# Fitting a minibinder to a Blepharisma stoltei cyclin

This site on a cyclin from Blepharisma stoltei mixes oily and aromatic side chains with lysines and acids. A binder must cover the nonpolar surface without leaving buried polar groups unpaired. All structures and outcomes here are computed, and none has been checked by experiment.

Target sequence: MSSILEAVAFILENYSKYSSCSEENVRLFFEQAKIPSISMYDYLAYLNTYTHCSEHCYVLSLIYVERLISNFRKYIFDNISLHKLFLIGLVVAAKYSEDKYYKNSYYAKVGGIQVSDFNNLEKKFLMLLDFDLYISNEQYEHFTDTIKSTVRAIRRQNYKIMENAHINNELASVS

Starting binder, 65 residues in three helices: MIPERVERLATYLAKTFLDQTETEEDLIDFFDTALEEFIRKYSDEYKEKVKEIFTELFEKILSKF

Each candidate mutates the best design so far.

## T16->P

Problem: Binder T16, in helix 1, hydrogen-bonds to target K95. What does proline do here?

Solution: Predicted binding is reduced, and no reliable pose emerges. Proline lacks the hydroxyl and probably distorts the helix.

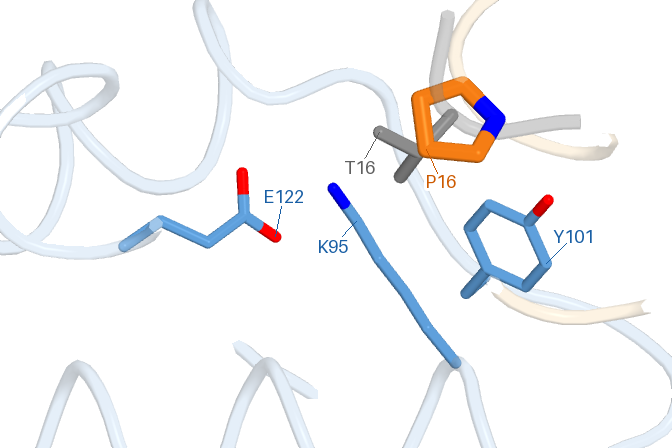
T16->P near target K95, Y101 and E122, with the old side chain gray, the new one orange and target residues blue. Dashes in these pictures mark polar contacts in a single prediction; a bond that most other predictions lack is treated as absent in the text.

## K15->D and E37->L

Problem: Binder K15 (helix 1) grazes target Y101, and E37 (helix 2) rests on target F131. How does this pair fare?

Solution: The candidate ranks higher, and both mutations carry forward. D15 hydrogen-bonds to Y101 and L37 lies against F131, although binder L9 leaves target L133. Leucine plausibly suits an aromatic neighbor better than an acid does, but either mutation could be responsible.

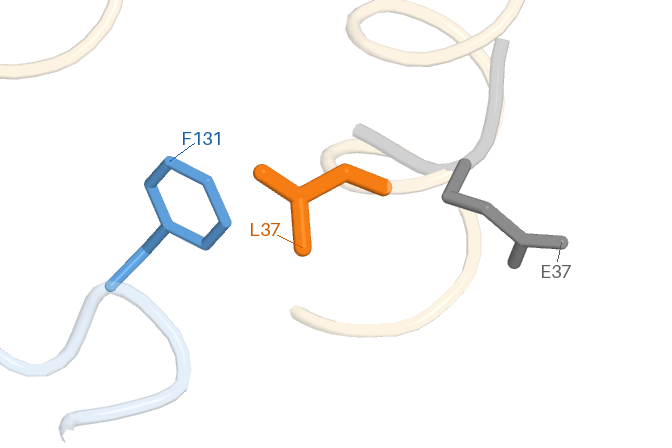
E37->L beside target F131, with the old binder laid onto the new pose.

## Y12->L and Q20->K

Problem: In helix 1, binder Y12 touches target V92, K95, Y96 and L126 and hydrogen-bonds to E122. Binder Q20 hydrogen-bonds to target N119. What follows from replacing both?

Solution: Predicted affinity falls. L12 keeps much of the packing, but both hydrogen bonds vanish, as do others to the target backbone. K20 also sits near target K123, where like charges may repel.

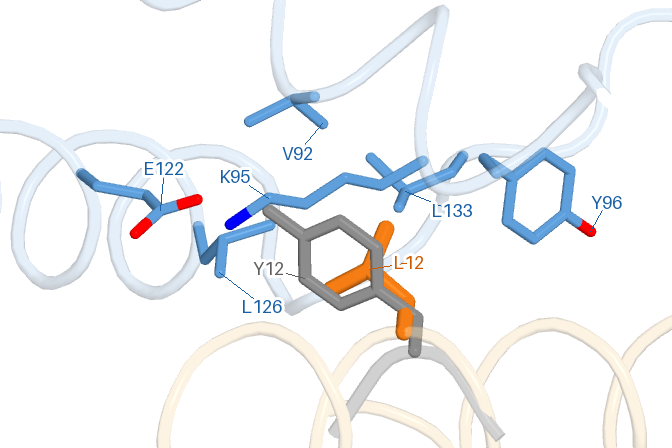
Y12->L among target V92, K95, Y96, E122 and L126.

## D15->M and L37->I

Problem: Binder D15 hydrogen-bonds to target Y101, while L37 contacts target F131. Do these mutations matter?

Solution: Predicted binding is essentially unchanged, and neither is kept. M15 only brushes Y101, while I37 still meets F131. A new hydrogen bond from binder D19 to the backbone of target N104 may compensate.

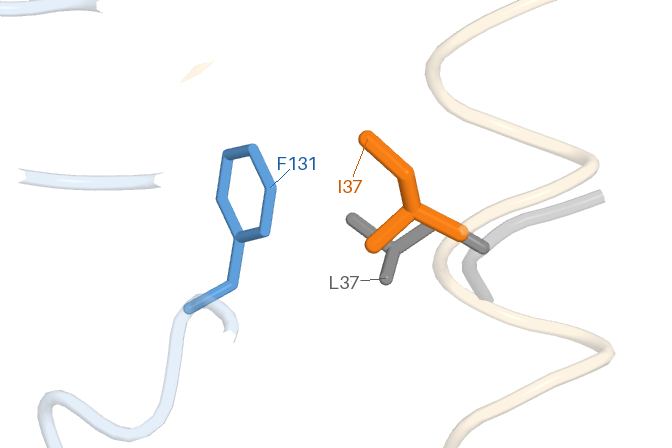
L37->I beside target F131.

## R8->V and Y12->G

Problem: Binder R8 (helix 1) hydrogen-bonds to the backbone of target Y96 and S97, and Y12 occupies the pocket by target E122. What do smaller residues do?

Solution: The candidate ranks far lower and has no dependable pose. Valine cannot make arginine's side-chain bonds, and glycine probably empties the pocket and loosens the helix.

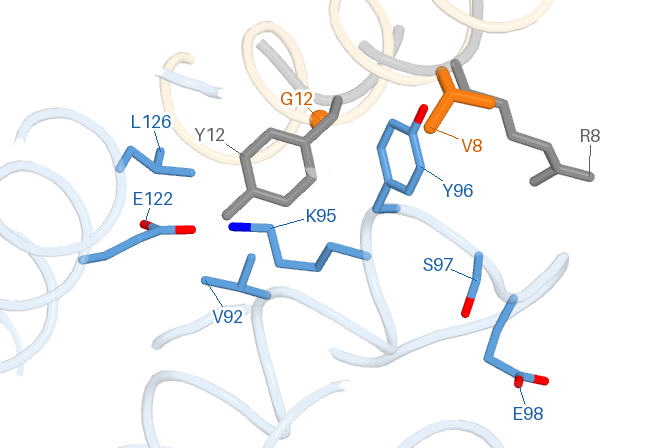
R8->V and Y12->G laid onto the earlier pose, near target Y96, S97 and E122.

## K41->T

Problem: Binder K41 (helix 2) forms a salt bridge with target D132, hydrogen-bonds to the D130 backbone and touches F131. How does threonine compare?

Solution: The predicted effect is negative. T41 scarcely reaches D130 and seems too short to replace those contacts, although binder L9 regains target L133.

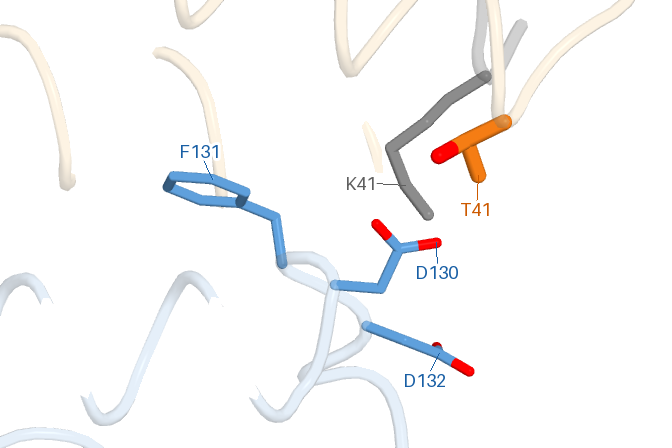
K41->T near target D130, F131 and D132.

## Y12->P and D15->S

Problem: Binder Y12 and D15 hydrogen-bond to target E122 and Y101, respectively. What happens with proline and serine?

Solution: Predicted affinity falls sharply, leaving the binder's placement uncertain. Losing the ring and kinking helix 1 are likely causes, though serine may contribute.

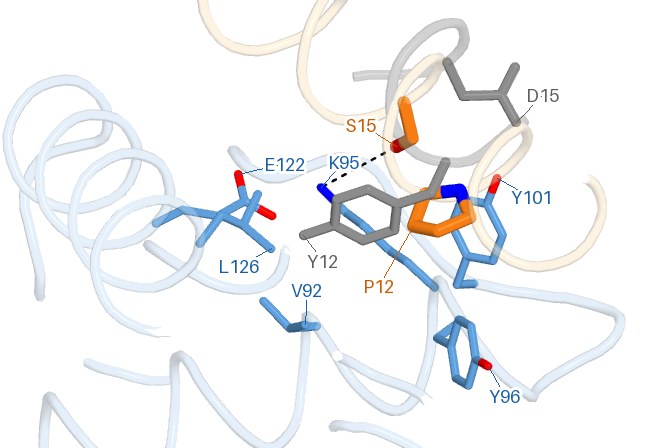
Y12->P and D15->S near target Y96, Y101 and E122.

## T55->S

Problem: Binder T55, in helix 3, has no lasting target contact. What does removing its methyl group do?

Solution: The candidate ranks about the same and is not adopted. S55 also stays clear of the target, which probably explains the tolerance.

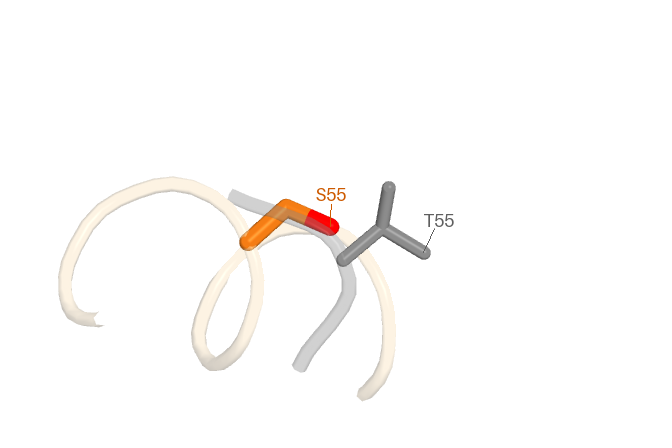
T55->S, with no target residue close enough to draw.

## D19->N and R40->D

Problem: Binder D19 (helix 1) touches target K103, and R40 (helix 2) forms a salt bridge with target D130. What comes of altering both charges?

Solution: This is expected to be a weaker binder, and its pose is unresolved. D40 may repel D130, while N19 gives up a charge that could attract K103.

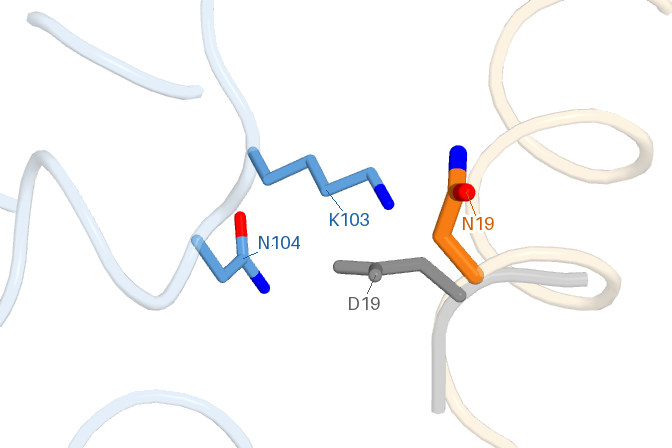
D19->N near target K103 and N104.

## Y12->N and L37->M

Problem: Binder Y12 lies among target V92, Y96 and L126, and L37 meets target F131. How do asparagine and methionine fare?

Solution: Predicted binding is greatly reduced, with no trustworthy pose. Methionine remains nonpolar, so the small, polar asparagine is the likelier cause, though the pair cannot settle this.

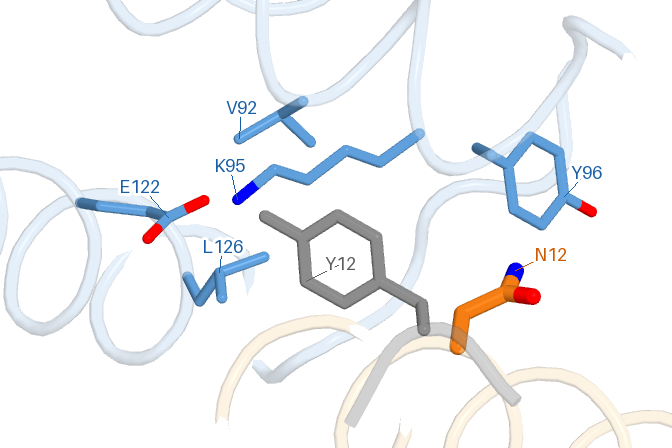
Y12->N among target V92, Y96, E122 and L126.

## L13->R and Q20->N

Problem: In helix 1, binder L13 leans on target F131, and Q20 hydrogen-bonds to target N119. What is the effect of changing both?

Solution: The predicted effect is strongly negative, and no clear pose remains. Arginine may bury a charge against F131, and the shorter asparagine may miss N119.

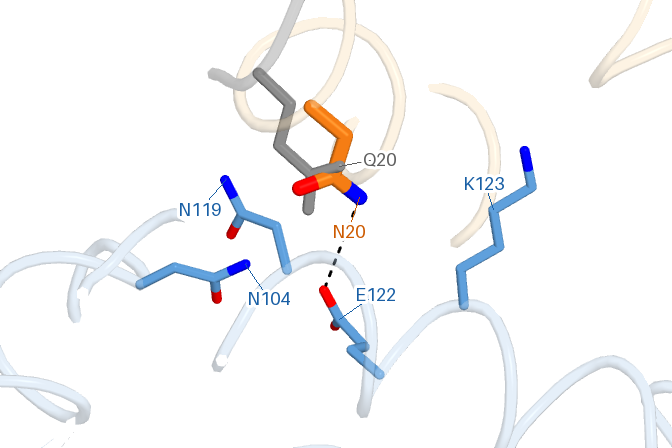
Q20->N near target N104, N119, E122 and K123.

## Y12->F

Problem: Binder Y12 fills its pocket and hydrogen-bonds to target E122. What if only its hydroxyl goes?

Solution: The candidate ranks far lower and cannot be placed reliably. This single mutation points to the hydroxyl, probably because E122 needs a polar partner beside the ring.

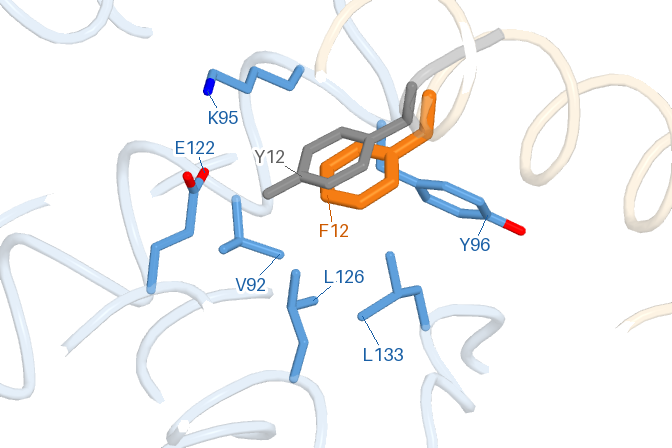
Y12->F among target V92, Y96, E122 and L133.

## Y12->W

Problem: Binder Y12 contacts target V92, K95, Y96, E122 and L126. How does a larger aromatic compare?

Solution: This is expected to be a much weaker binder, again without a settled pose. Tryptophan can donate a hydrogen bond, but its bulk and geometry probably do not match the pocket.

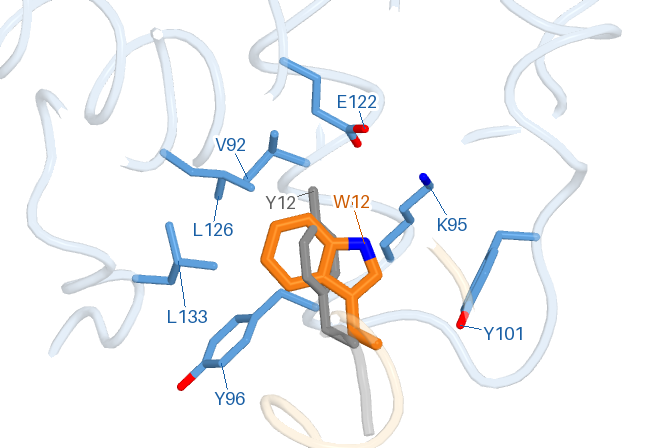
Y12->W among target K95, Y96, E122 and L126.

## D15->E and F38->Y

Problem: Binder D15 hydrogen-bonds to target Y101, while F38 (helix 2) has no consistent target contact. What do a longer acid and an added hydroxyl do?

Solution: Predicted affinity rises sharply, and both mutations are kept. E15 retains the Y101 bond, and Y38 reaches target F131 and D132. Binder F17 gains target K123 and L126, and binder F30 gains F131, although D19 and K41 of the binder lose some contact. Broader packing may explain the gain, but neither mutation is tested alone.

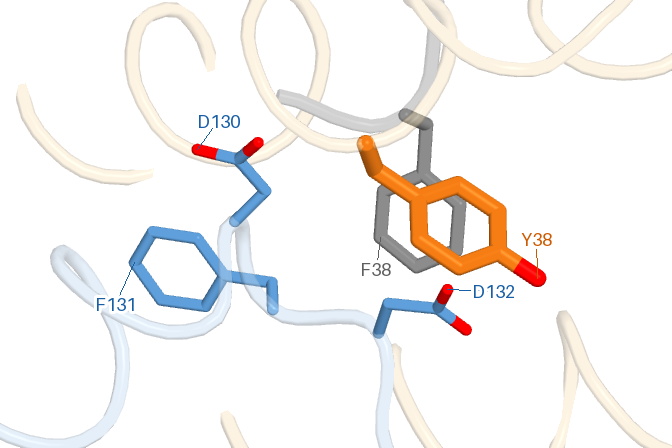
F38->Y near target D130, F131 and D132, with the old binder laid onto the new pose.

## K41->Q

Problem: Binder K41 now lies against target D132 and forms a salt bridge with it. How does a neutral amide fare?

Solution: Predicted binding is improved, and the mutation carries forward. Q41 still touches D132, while the salt bridge and binder Y38's contact with D132 disappear. The contacts do not explain the gain, though glutamine may preserve reach that threonine lacks.

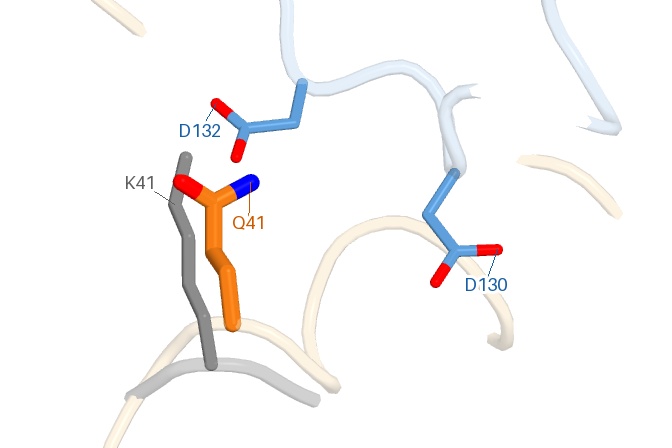
K41->Q near target D130 and D132.

## Q41->T and F58->L

Problem: Binder Q41 touches target D132, and F58 (helix 3) makes no persistent target contact. What happens when both shrink?

Solution: The candidate ranks far lower. Neither new residue steadily engages the target, and binder Y12 and F17 lose some packing. Threonine again seems too short, and L58 may unsettle the binder's core.

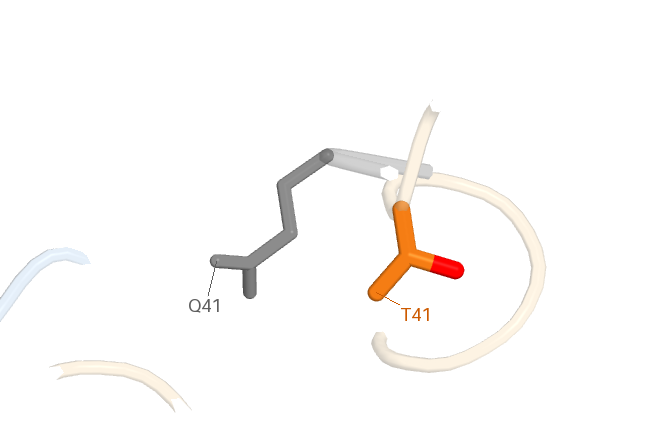
Q41->T, with the old binder laid onto the new pose and no target residue close enough to draw.

## What this target wants

The best design overall is the K41->Q candidate. It carries K15->E, E37->L, F38->Y and K41->Q relative to the start, ranks far higher, and has a confidently predicted interface.

Final sequence: MIPERVERLATYLAETFLDQTETEEDLIDFFDTALELYIRQYSDEYKEKVKEIFTELFEKILSKF

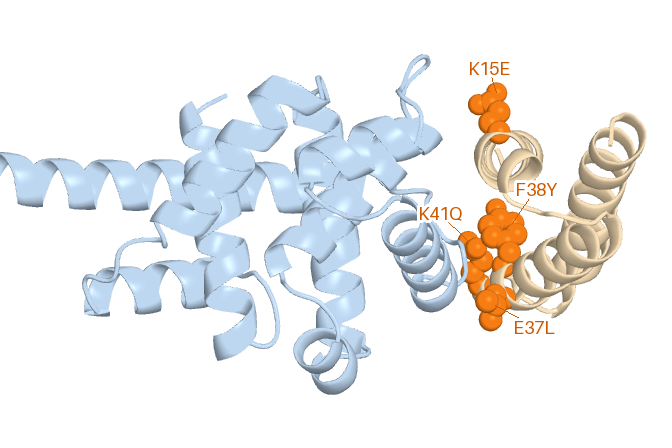
The final complex, with the target pale blue, the binder pale orange and side chains that differ from the start as orange spheres.

The predictions favor tyrosine at binder position 12, with its ring among target V92, K95, Y96 and L126 and its hydroxyl paired with E122. They also favor surrounding target F131 with nonpolar and aromatic side chains, here binder L9, L13, F30, A34, L37 and Y38.

Around that center, the favored design pairs binder R8 with the backbone of target Y96, and binder E15, T16, Q20 and R40 with target Y101, K95, N119 and D130, respectively. At binder position 41, glutamine is preferred to lysine, and threonine is disfavored.

The predictions argue against replacing binder Y12 or putting proline in helix 1. Less directly, paired mutations warn against burying a charge on target F131 or placing like charges beside target K123 and D130.